# Reading an antibody interface on a HicA-family toxin

Next to last in this target's chain sits an arginine, long, positively charged and within reach of both antibody chains. Around it lie a helix carrying lysines, leucines and acids, and a loop that runs from a histidine to a glutamate. An antibody here has to satisfy charge and grease side by side.

The target is a HicA-family toxin from *Inquilinus limosus*, and the binder is an antibody Fv, a heavy and a light variable domain. Nothing here is measured: the structures are computed, and each verdict on binding comes from a model's predicted view of the interface. Numbering runs sequentially along each chain, not by an antibody scheme.

Target: MARADKLLESLRANSRDRRIAEVEAVCRQHGLDFSMPTRGSHAKVSAHNRPEILTIPVRRPIKPIYIKKLIELIDSLRL

Starting antibody: VH: QVQLQQSGAELVRPGTSVKISCKASGYTSDFLAIGWVKQRPGHGLEWIGDILVAFGSTNYNEKFKGKATLTADTSSSTAYMQLSSLTSEDSAVYFCATKLSRSSYWGQGTTLTVSS VL: DIQMTQSSSSFSVSLGDRTTITCKASEDIDDFLAWFQQKPGNAPRLLISGASTLETGVPSRFSGSGSGKDYTLSITSLQTEDVATYYCQQYKSPIPTFGGGTKLEIK

Structure prediction before any mutation:
């Protein structure tokens, strides 16, 4: 629990210079579905109870807007 | 500390529209997700929908499609819910809410009375 | 929609007693269950999420348990400030739904 909160709070405090591995880790920690592309350049993130699909270019660094959308999706999982 | 401040009570006639506001403070302008809940006297709670600002998405309980419209203004950190074609069934207390990390924040509620 | 049923609409309970409030889902909700407390004139307050995880600032006398379709909220030493209505909520499906509420009163 404390470890799961640490990465999320780190992303919230600083959305710059993030890597796709950090996205995958926070998705795993918070129960989001994450898939790497097999042929494309974009990973996909979704949640079982949400209609939003986040597509993220895997090239480093991940642009801050994608990190903000990811945080918003995690925050939206329940009231 | 994050706070959600809703607009004041409304007394309106049937067939009109009303727009309820929910202003966030103690928080950056990147307002992430706002949910809306209806509570009628003697009834439980009903989820109306939510708006995810960064995604630019809105999601509605099917029961409230055509009744409620959710918008937001990031420059003022304010979310809005418009209720249209009001009837006595719309008389209720309406709440906005958000969740940040492990904390949940709710507005104080807005009482809507639809009266002829 | 997943229906949430709280079979008791109210209880009268003595101070210091243990009480439980039950909630039943119409289908398995896989611990995607929250408990809220609401006092008259106030917004709901999130107490428990994930069926059993206490939210920040919630007294340890509150606990949640259950799985599948059947969930409980327990208060082990009832205090005067615990007089409220308690709602369960599922968030397994895209449309979250609430139970009808259970009101606790002091004898």
């Amino acid at each position: 629990m404390a470890r799961a909160d640490k990465l999320l709070e780190s992303l919230r405090a600083n959305s710059r210079d993030r890597r796709i591995a950090e996205v995958e880790a926070v998705c795993r920690q918070h129960g989001l579905d994450f898939s790497m592309p097999t042929r494309g350049s974009h990973a996909k993130v979704s949640a079982h109870n949400r209609p939003e699909i986040l597509t993220i270019p895997v090239r480093r660094p991940i642009k801050p807007i994608y990190i903000k959308k990811l945080i918003e999706l995690i925050d939206s999982l329940r009231l | 500390q994050v706070q959600l401040q809703q607009s004041g009570a409304e007394l309106v006639r049937p067939g009109t529209s009303v727009k309820i506001s929910c202003k966030a403070s103690g928080y950056t302008s990147d307002f992430l997700a706002i949910g809306w809940v209806k509570q009628r006297p003697g009834h439980g709670l009903e989820w109306i929908g939510d708006i995810l600002v960064a995604f630019g998405s809105t999601n509605y309980n099917e029961k409230f499609k055509g009744k409620a419209t959710l918008t937001a203004d990031t420059s003022s950190s304010t979310a809005y819910m418009q209720l249209s074609s009001l009837t006595s069934e719309d008389s209720a207390v309406y709440f906005c809410a958000t969740k940040l990390s492990r904390s949940s924040y709710w507005g104080q509620g807005t009482t809507l009375t639809v009266s002829s | 929609d997943i229906q949430m049923t709280q079979s008791s609409s109210s209880f009268s309970v003595s101070l210091g007693d243990r009480t439980t409030i039950t909630c039943k889902a119409s289908e398995d909700i896989d611990d995607f269950l929250a408990w809220f407390q609401q006092k008259p004139g106030n917004a709901p307050r999130l107490l428990i999420s994930g069926a059993s995880t206490l939210e920040t600032g919630v007294p340890s006398r509150f606990s949640g348990s259950g799985s599948g379709k059947d969930y409980t909220l327990s208060i082990t030493s009832l205090q005067t400030e615990d007089v409220a209505t308690y709602y369960c909520q599922q968030y397994k499906s895209p449309i979250p739904t609430f139970g009808g509420g259970t009101k606790l009163e002091i004898k």

Each mutant below is compared with the baseline, the best design so far.

## The second heavy-chain loop and the greasy patch

In the starting design, heavy F55 lies on the target's E52, L54, K69 and L73, while its backbone hydrogen-bonds to E72. Nearby, heavy S57 hydrogen-bonds to the target's E52. The first mutant is heavy F55N + heavy S57G. It is a large predicted loss for binding, so the baseline stays. The modelled pose shifts, leaving N55 with only slight contact to P51, E52 and I53, and G57 grazing R50 and P51. A likely reason is that small, polar asparagine cannot replace phenylalanine's greasy surface, though S57G may share the blame.

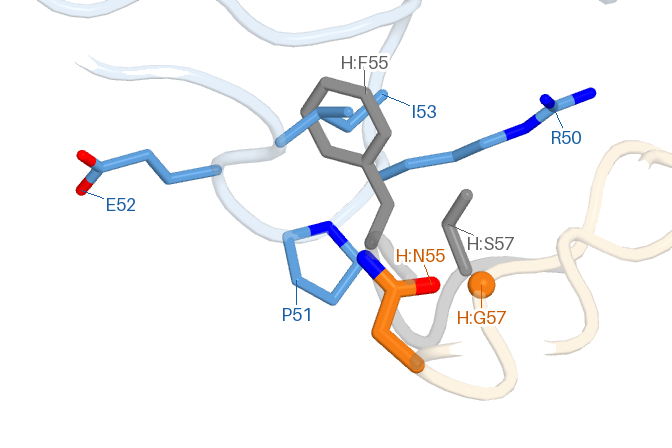
Heavy F55N + heavy S57G near the target's R50, P51, E52 and I53, with the old side chains in gray, the new ones in orange, the target's residues in blue, and the old binder laid onto the new pose. Dashes in these pictures mark polar contacts in a single prediction; the text goes by what most predictions agree on, which may be fewer bonds.

The next mutant keeps an aromatic ring at the same position: heavy F55Y + light S93T. Light S93 only grazes the target's N49. The likely effect of this pair is that binding gets much weaker, by prediction, and the baseline holds. The pose shifts again; Y55 now rests on I53 alone, and T93 has no steady contact. Tyrosine adds a polar hydroxyl to the ring, which may suit a greasy patch poorly.

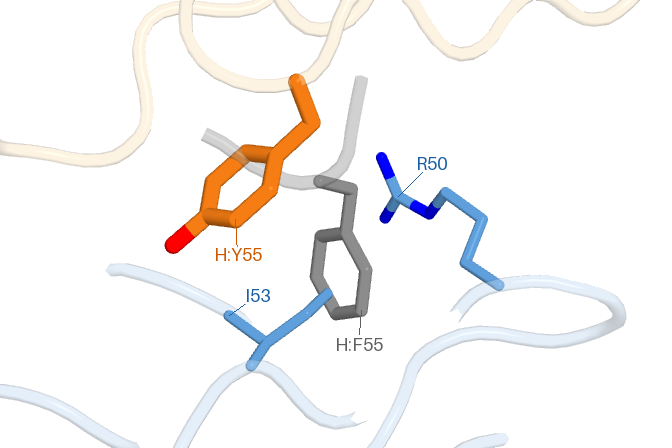
Heavy F55Y near the target's R50 and I53, with the old binder laid onto the new pose.

Heavy L52 sits beside that patch, against the target's R50, E52, E72 and S76. Heavy G35, deeper in, just brushes L79. The mutant is heavy G35Y + heavy L52R. What it does to binding, in the model, is weaken it badly, and it is dropped. The contacts look busy: Y35 hydrogen-bonds to the backbone of S76 and lies on S76 and L79, while R52 forms a salt bridge with E52 and a hydrogen bond to S76. But R52 also sits near the target's R50, a like charge, and loses E72. The bulk of the longer side chain may be part of the problem.

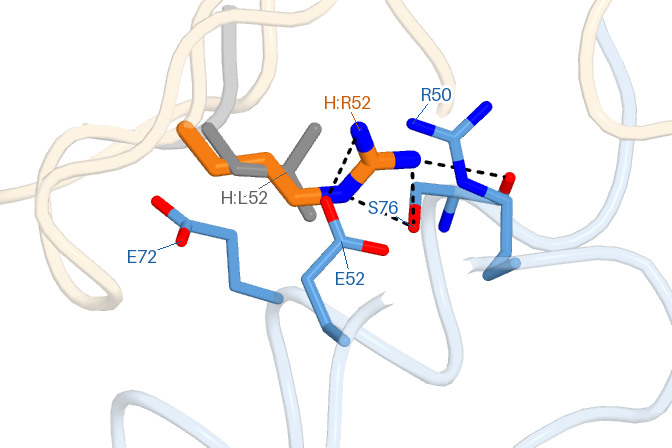
Heavy L52R near the target's R50, E52, E72 and S76.

Back at position 55, the mutant is heavy F55M + light F32L. Light F32 covers the target's H48 in the baseline. This pair is predicted to be binding-neutral, and the baseline is kept. M55 still covers E52, L54 and K69 and keeps the backbone hydrogen bond to E72, though contact with L73 goes. L32 touches H48 only lightly, and heavy L52 loses E52. Methionine is also nonpolar, which probably helps it stand in for phenylalanine.

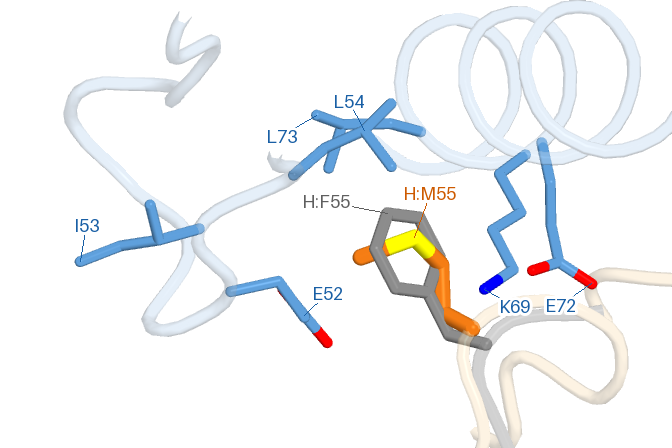
Heavy F55M near the target's E52, I53, L54, K69, E72 and L73.

## The light chain beside the target's tail

Light S49 and light Y91 both meet the target's R78. S49 hydrogen-bonds to it, and Y91 lies against it while its backbone hydrogen-bonds to N49. The mutant is light S49D + light Y91E, two acids facing an arginine. Its likely effect is that binding gets weaker, according to the model, so neither mutation is carried forward. Yet D49 and E91 both form salt bridges with R78. Elsewhere, heavy R102 loses contact with D5, and heavy D50 comes close to E52, a like charge. The contacts don't settle why the result is a loss.

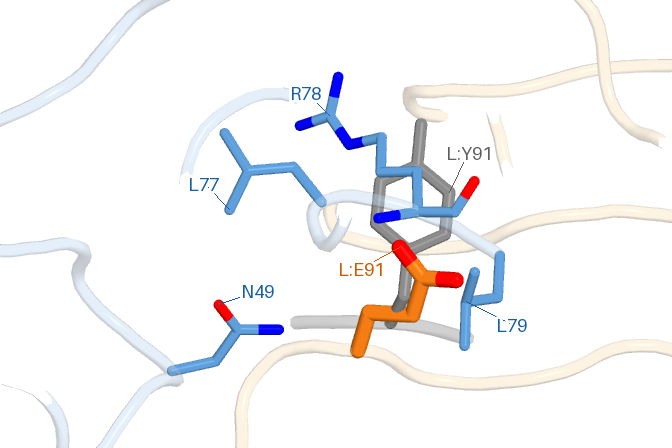
Light Y91E near the target's N49, L77, R78 and L79.

The next mutant is heavy A33P + light P96R. Heavy A33 grazes the target's E72 and S76, and light P96 has no steady contact. What the pair does to binding is strengthen it, by prediction, and both mutations enter the baseline. P33 now lies against E72, D75, S76 and L79. The side chain of R96 hydrogen-bonds to the backbone of N49, S76, L77 and L79, despite sitting near R50, a like charge. Heavy L52 also reaches L73, and light K92 rests on H48, while heavy N59 loses its hydrogen bond to E52. Arginine's length and polarity plausibly help, but nothing separates its share from proline's.

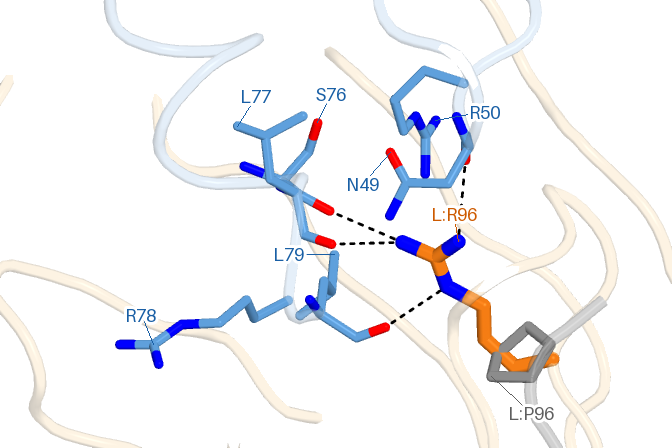
Light P96R near the target's N49, R50, S76, L77, R78 and L79.

## Heavy-chain loops along the helices

Heavy L100 lies on the target's R12, and light E55 brushes R78. The mutant is heavy L100K + light E55Q. It is computed to be neutral for binding, and the baseline is unchanged. K100 still lies on R12 despite the like charge, and Q55 has no steady contact. Heavy S101 picks up a hydrogen bond to R12 and a backbone hydrogen bond to D75, which may offset any cost.

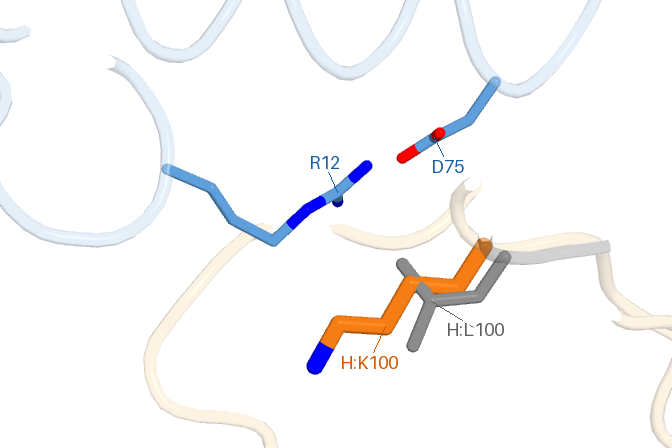
Heavy L100K near the target's R12 and D75.

Heavy L52, now touching R50, E52, E72, L73 and S76, changes again in heavy L52Y + light Y91E. The likely effect of this mutant is much weaker binding, in the model's estimate, and it goes no further. Y52 keeps R50, E72 and S76 but loses E52 and L73. E91 keeps its backbone hydrogen bond to N49 but no longer lies on R78. Tyrosine's greater size may fit badly where leucine sat, though E91 could contribute.

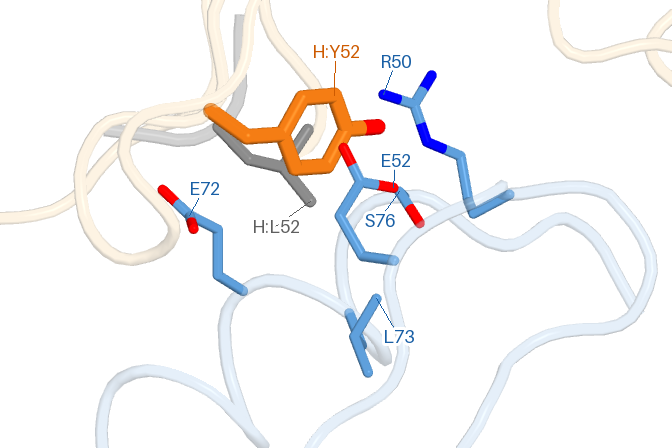
Heavy L52Y near the target's R50, E52, E72, L73 and S76.

The same position takes a still larger ring in heavy F31W + heavy L52W. Heavy F31 covers the target's K68 in the baseline. What this pair does to binding is weaken it greatly, by prediction, so the baseline stands. The model settles on no trustworthy placement, so the new contacts can't be read. Excess bulk at 52 is a reasonable suspect, but F31W is not cleared.

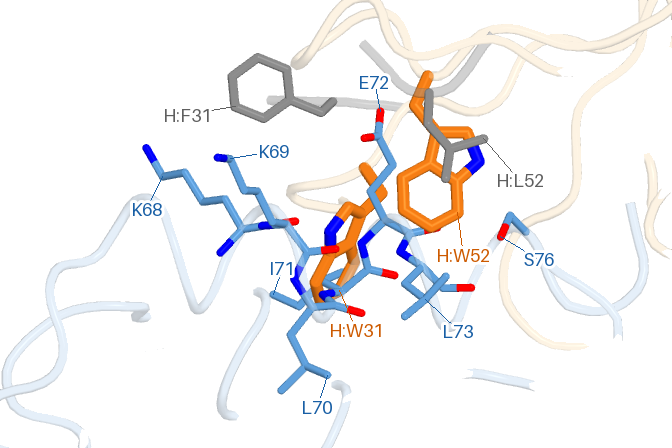
Heavy F31W + heavy L52W near the target's K68, K69, L70, I71, E72, L73 and S76, with the mutant laid onto the earlier design's pose.

In the third heavy-chain loop, K99 lies against the target's R78, a like charge, and S101 hydrogen-bonds to E9. The mutant is heavy K99R + heavy S101G. It is a predicted gain for binding, and both mutations join the baseline. R99 covers L79 as well as R78, and the backbone of G101 hydrogen-bonds to D75 in place of the serine's bond to E9. Arginine's larger side chain may account for the wider cover, but the two mutations' effects can't be separated.

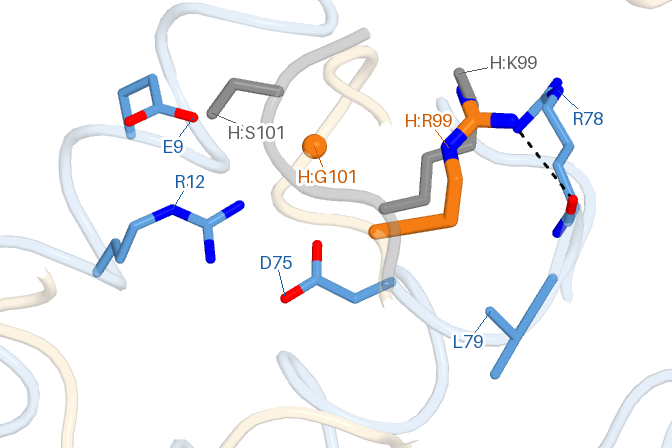
Heavy K99R + heavy S101G near the target's E9, R12, D75, R78 and L79.

## Two greasy contacts, one on each chain

Heavy F55 returns in heavy G35P + heavy F55L. The likely effect, as modelled, is that binding gets neither stronger nor weaker, and the baseline stays. L55 keeps every contact phenylalanine had: E52, L54, K69, L73 and the backbone hydrogen bond to E72. P35 settles on L79, which glycine only brushed. Leucine is nonpolar too, a likely reason it serves here.

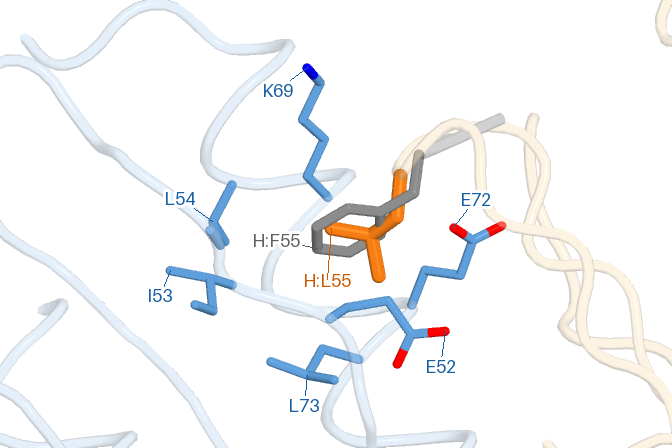
Heavy F55L near the target's E52, I53, L54, K69, E72 and L73.

Light Y91 still lies on R78, with its backbone bonded to N49, and heavy L32 only grazes E72. The mutant is heavy L32Q + light Y91L. What it does to binding is leave it as is, by prediction, and it is not adopted. L91 keeps both of tyrosine's contacts and adds L79; Q32 grazes E72 as before. It seems an uncharged, greasy side chain is enough at light 91.

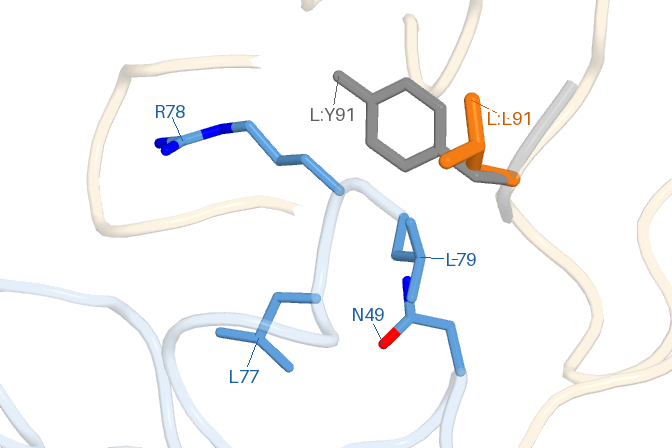
Light Y91L near the target's N49, L77, R78 and L79.

## The charged rim and the third heavy-chain loop

Heavy D50 forms a salt bridge with the target's R50 but sits near E52, a like charge. The mutant is heavy D50N + heavy L100A. It is expected to be binding-neutral, and the baseline remains. N50 hydrogen-bonds to R50, and A100 only grazes R12 and D75. Losing the salt bridge may be balanced by losing the repulsion from E52.

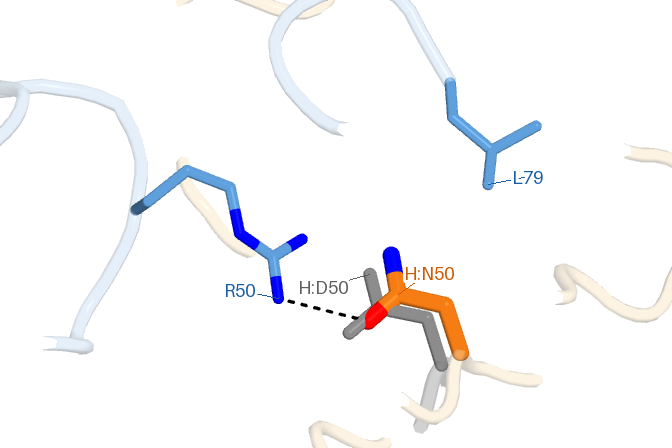
Heavy D50N near the target's R50 and L79.

Next comes heavy Y27N + heavy R99H. Heavy Y27 grazes R12, and R99 covers R78 and L79. The likely effect is no change in binding, by the model's reckoning, and the baseline is kept. H99 still covers both residues and hydrogen-bonds to the backbone of R78, while N27 has no steady contact. Histidine's polar ring appears able to do arginine's job here.

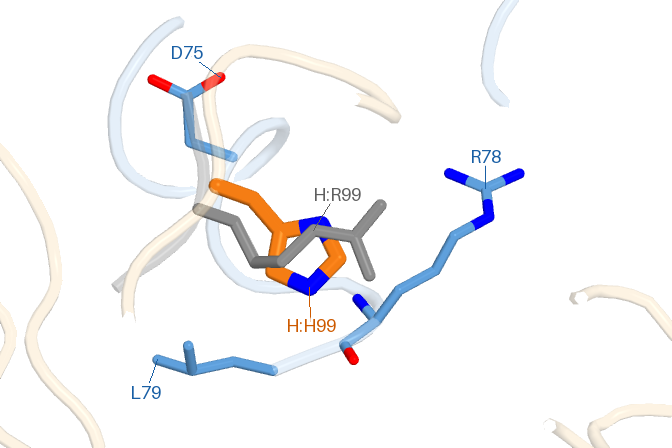
Heavy R99H near the target's D75, R78 and L79.

Heavy G101 offers its backbone to D75, and heavy I34 grazes L79. The mutant is heavy I34F + heavy G101R. What it does to binding is predicted to be nothing much, and the baseline stands. R101 gives up the bond to D75 for a salt bridge with E9, but also sits near R12, a like charge. Those effects may cancel. F34 grazes L79 just as isoleucine did.

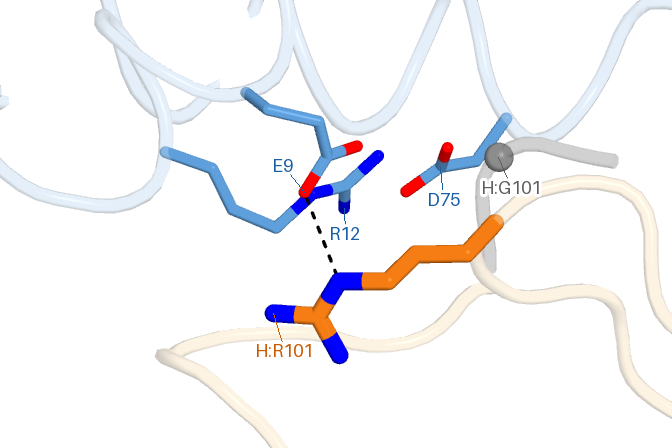
Heavy G101R near the target's E9, R12 and D75.

## The best design

The best design carries heavy A33P, light P96R, heavy K99R and heavy S101G. It is predicted to bind far more strongly than the starting antibody.

Best antibody: VH: QVQLQQSGAELVRPGTSVKISCKASGYTSDFLPIGWVKQRPGHGLEWIGDILVAFGSTNYNEKFKGKATLTADTSSSTAYMQLSSLTSEDSAVYFCATRLGRSSYWGQGTTLTVSS VL: DIQMTQSSSSFSVSLGDRTTITCKASEDIDDFLAWFQQKPGNAPRLLISGASTLETGVPSRFSGSGSGKDYTLSITSLQTEDVATYYCQQYKSPIRTFGGGTKLEIK

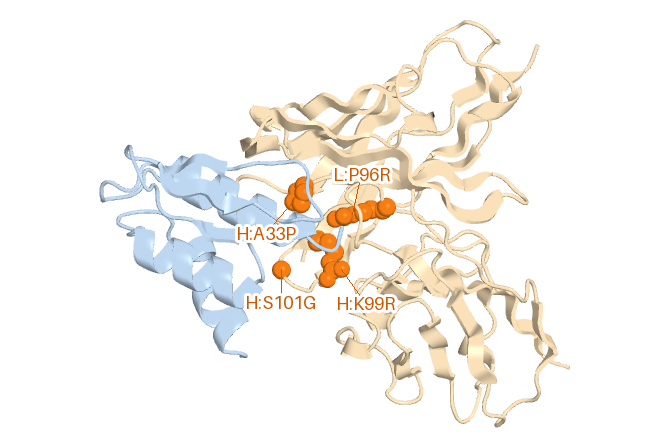
The whole complex, with the target in pale blue, the binder in pale orange, and the side chains that differ from the start shown as orange spheres.

## What this target wants from a binder

The predictions favor a nonpolar side chain at heavy 55, over the target's L54, K69 and L73. Phenylalanine, methionine and leucine all serve; asparagine and tyrosine appear only in mutants with large predicted losses. At heavy 52 they favor leucine. Arginine, tyrosine and tryptophan all fare badly there, each alongside another mutation, so avoiding bulk is a strong hint rather than proof.

Near the target's tail, tyrosine or leucine suits light 91, while glutamate appears only in losing pairs, even when it forms a salt bridge with R78. Arginine at light 96, reaching the target's backbone, is favored together with proline at heavy 33. Arginine at heavy 99 with glycine at heavy 101 is favored as a pair too, though histidine at 99 or arginine at 101 looks tolerable.

Other positions seem forgiving: heavy 50 accepts aspartate or asparagine, and heavy 100 accepts leucine, lysine or alanine. The salt bridge between heavy D30 and the target's K68 is present from start to finish but never tested, so its worth remains open.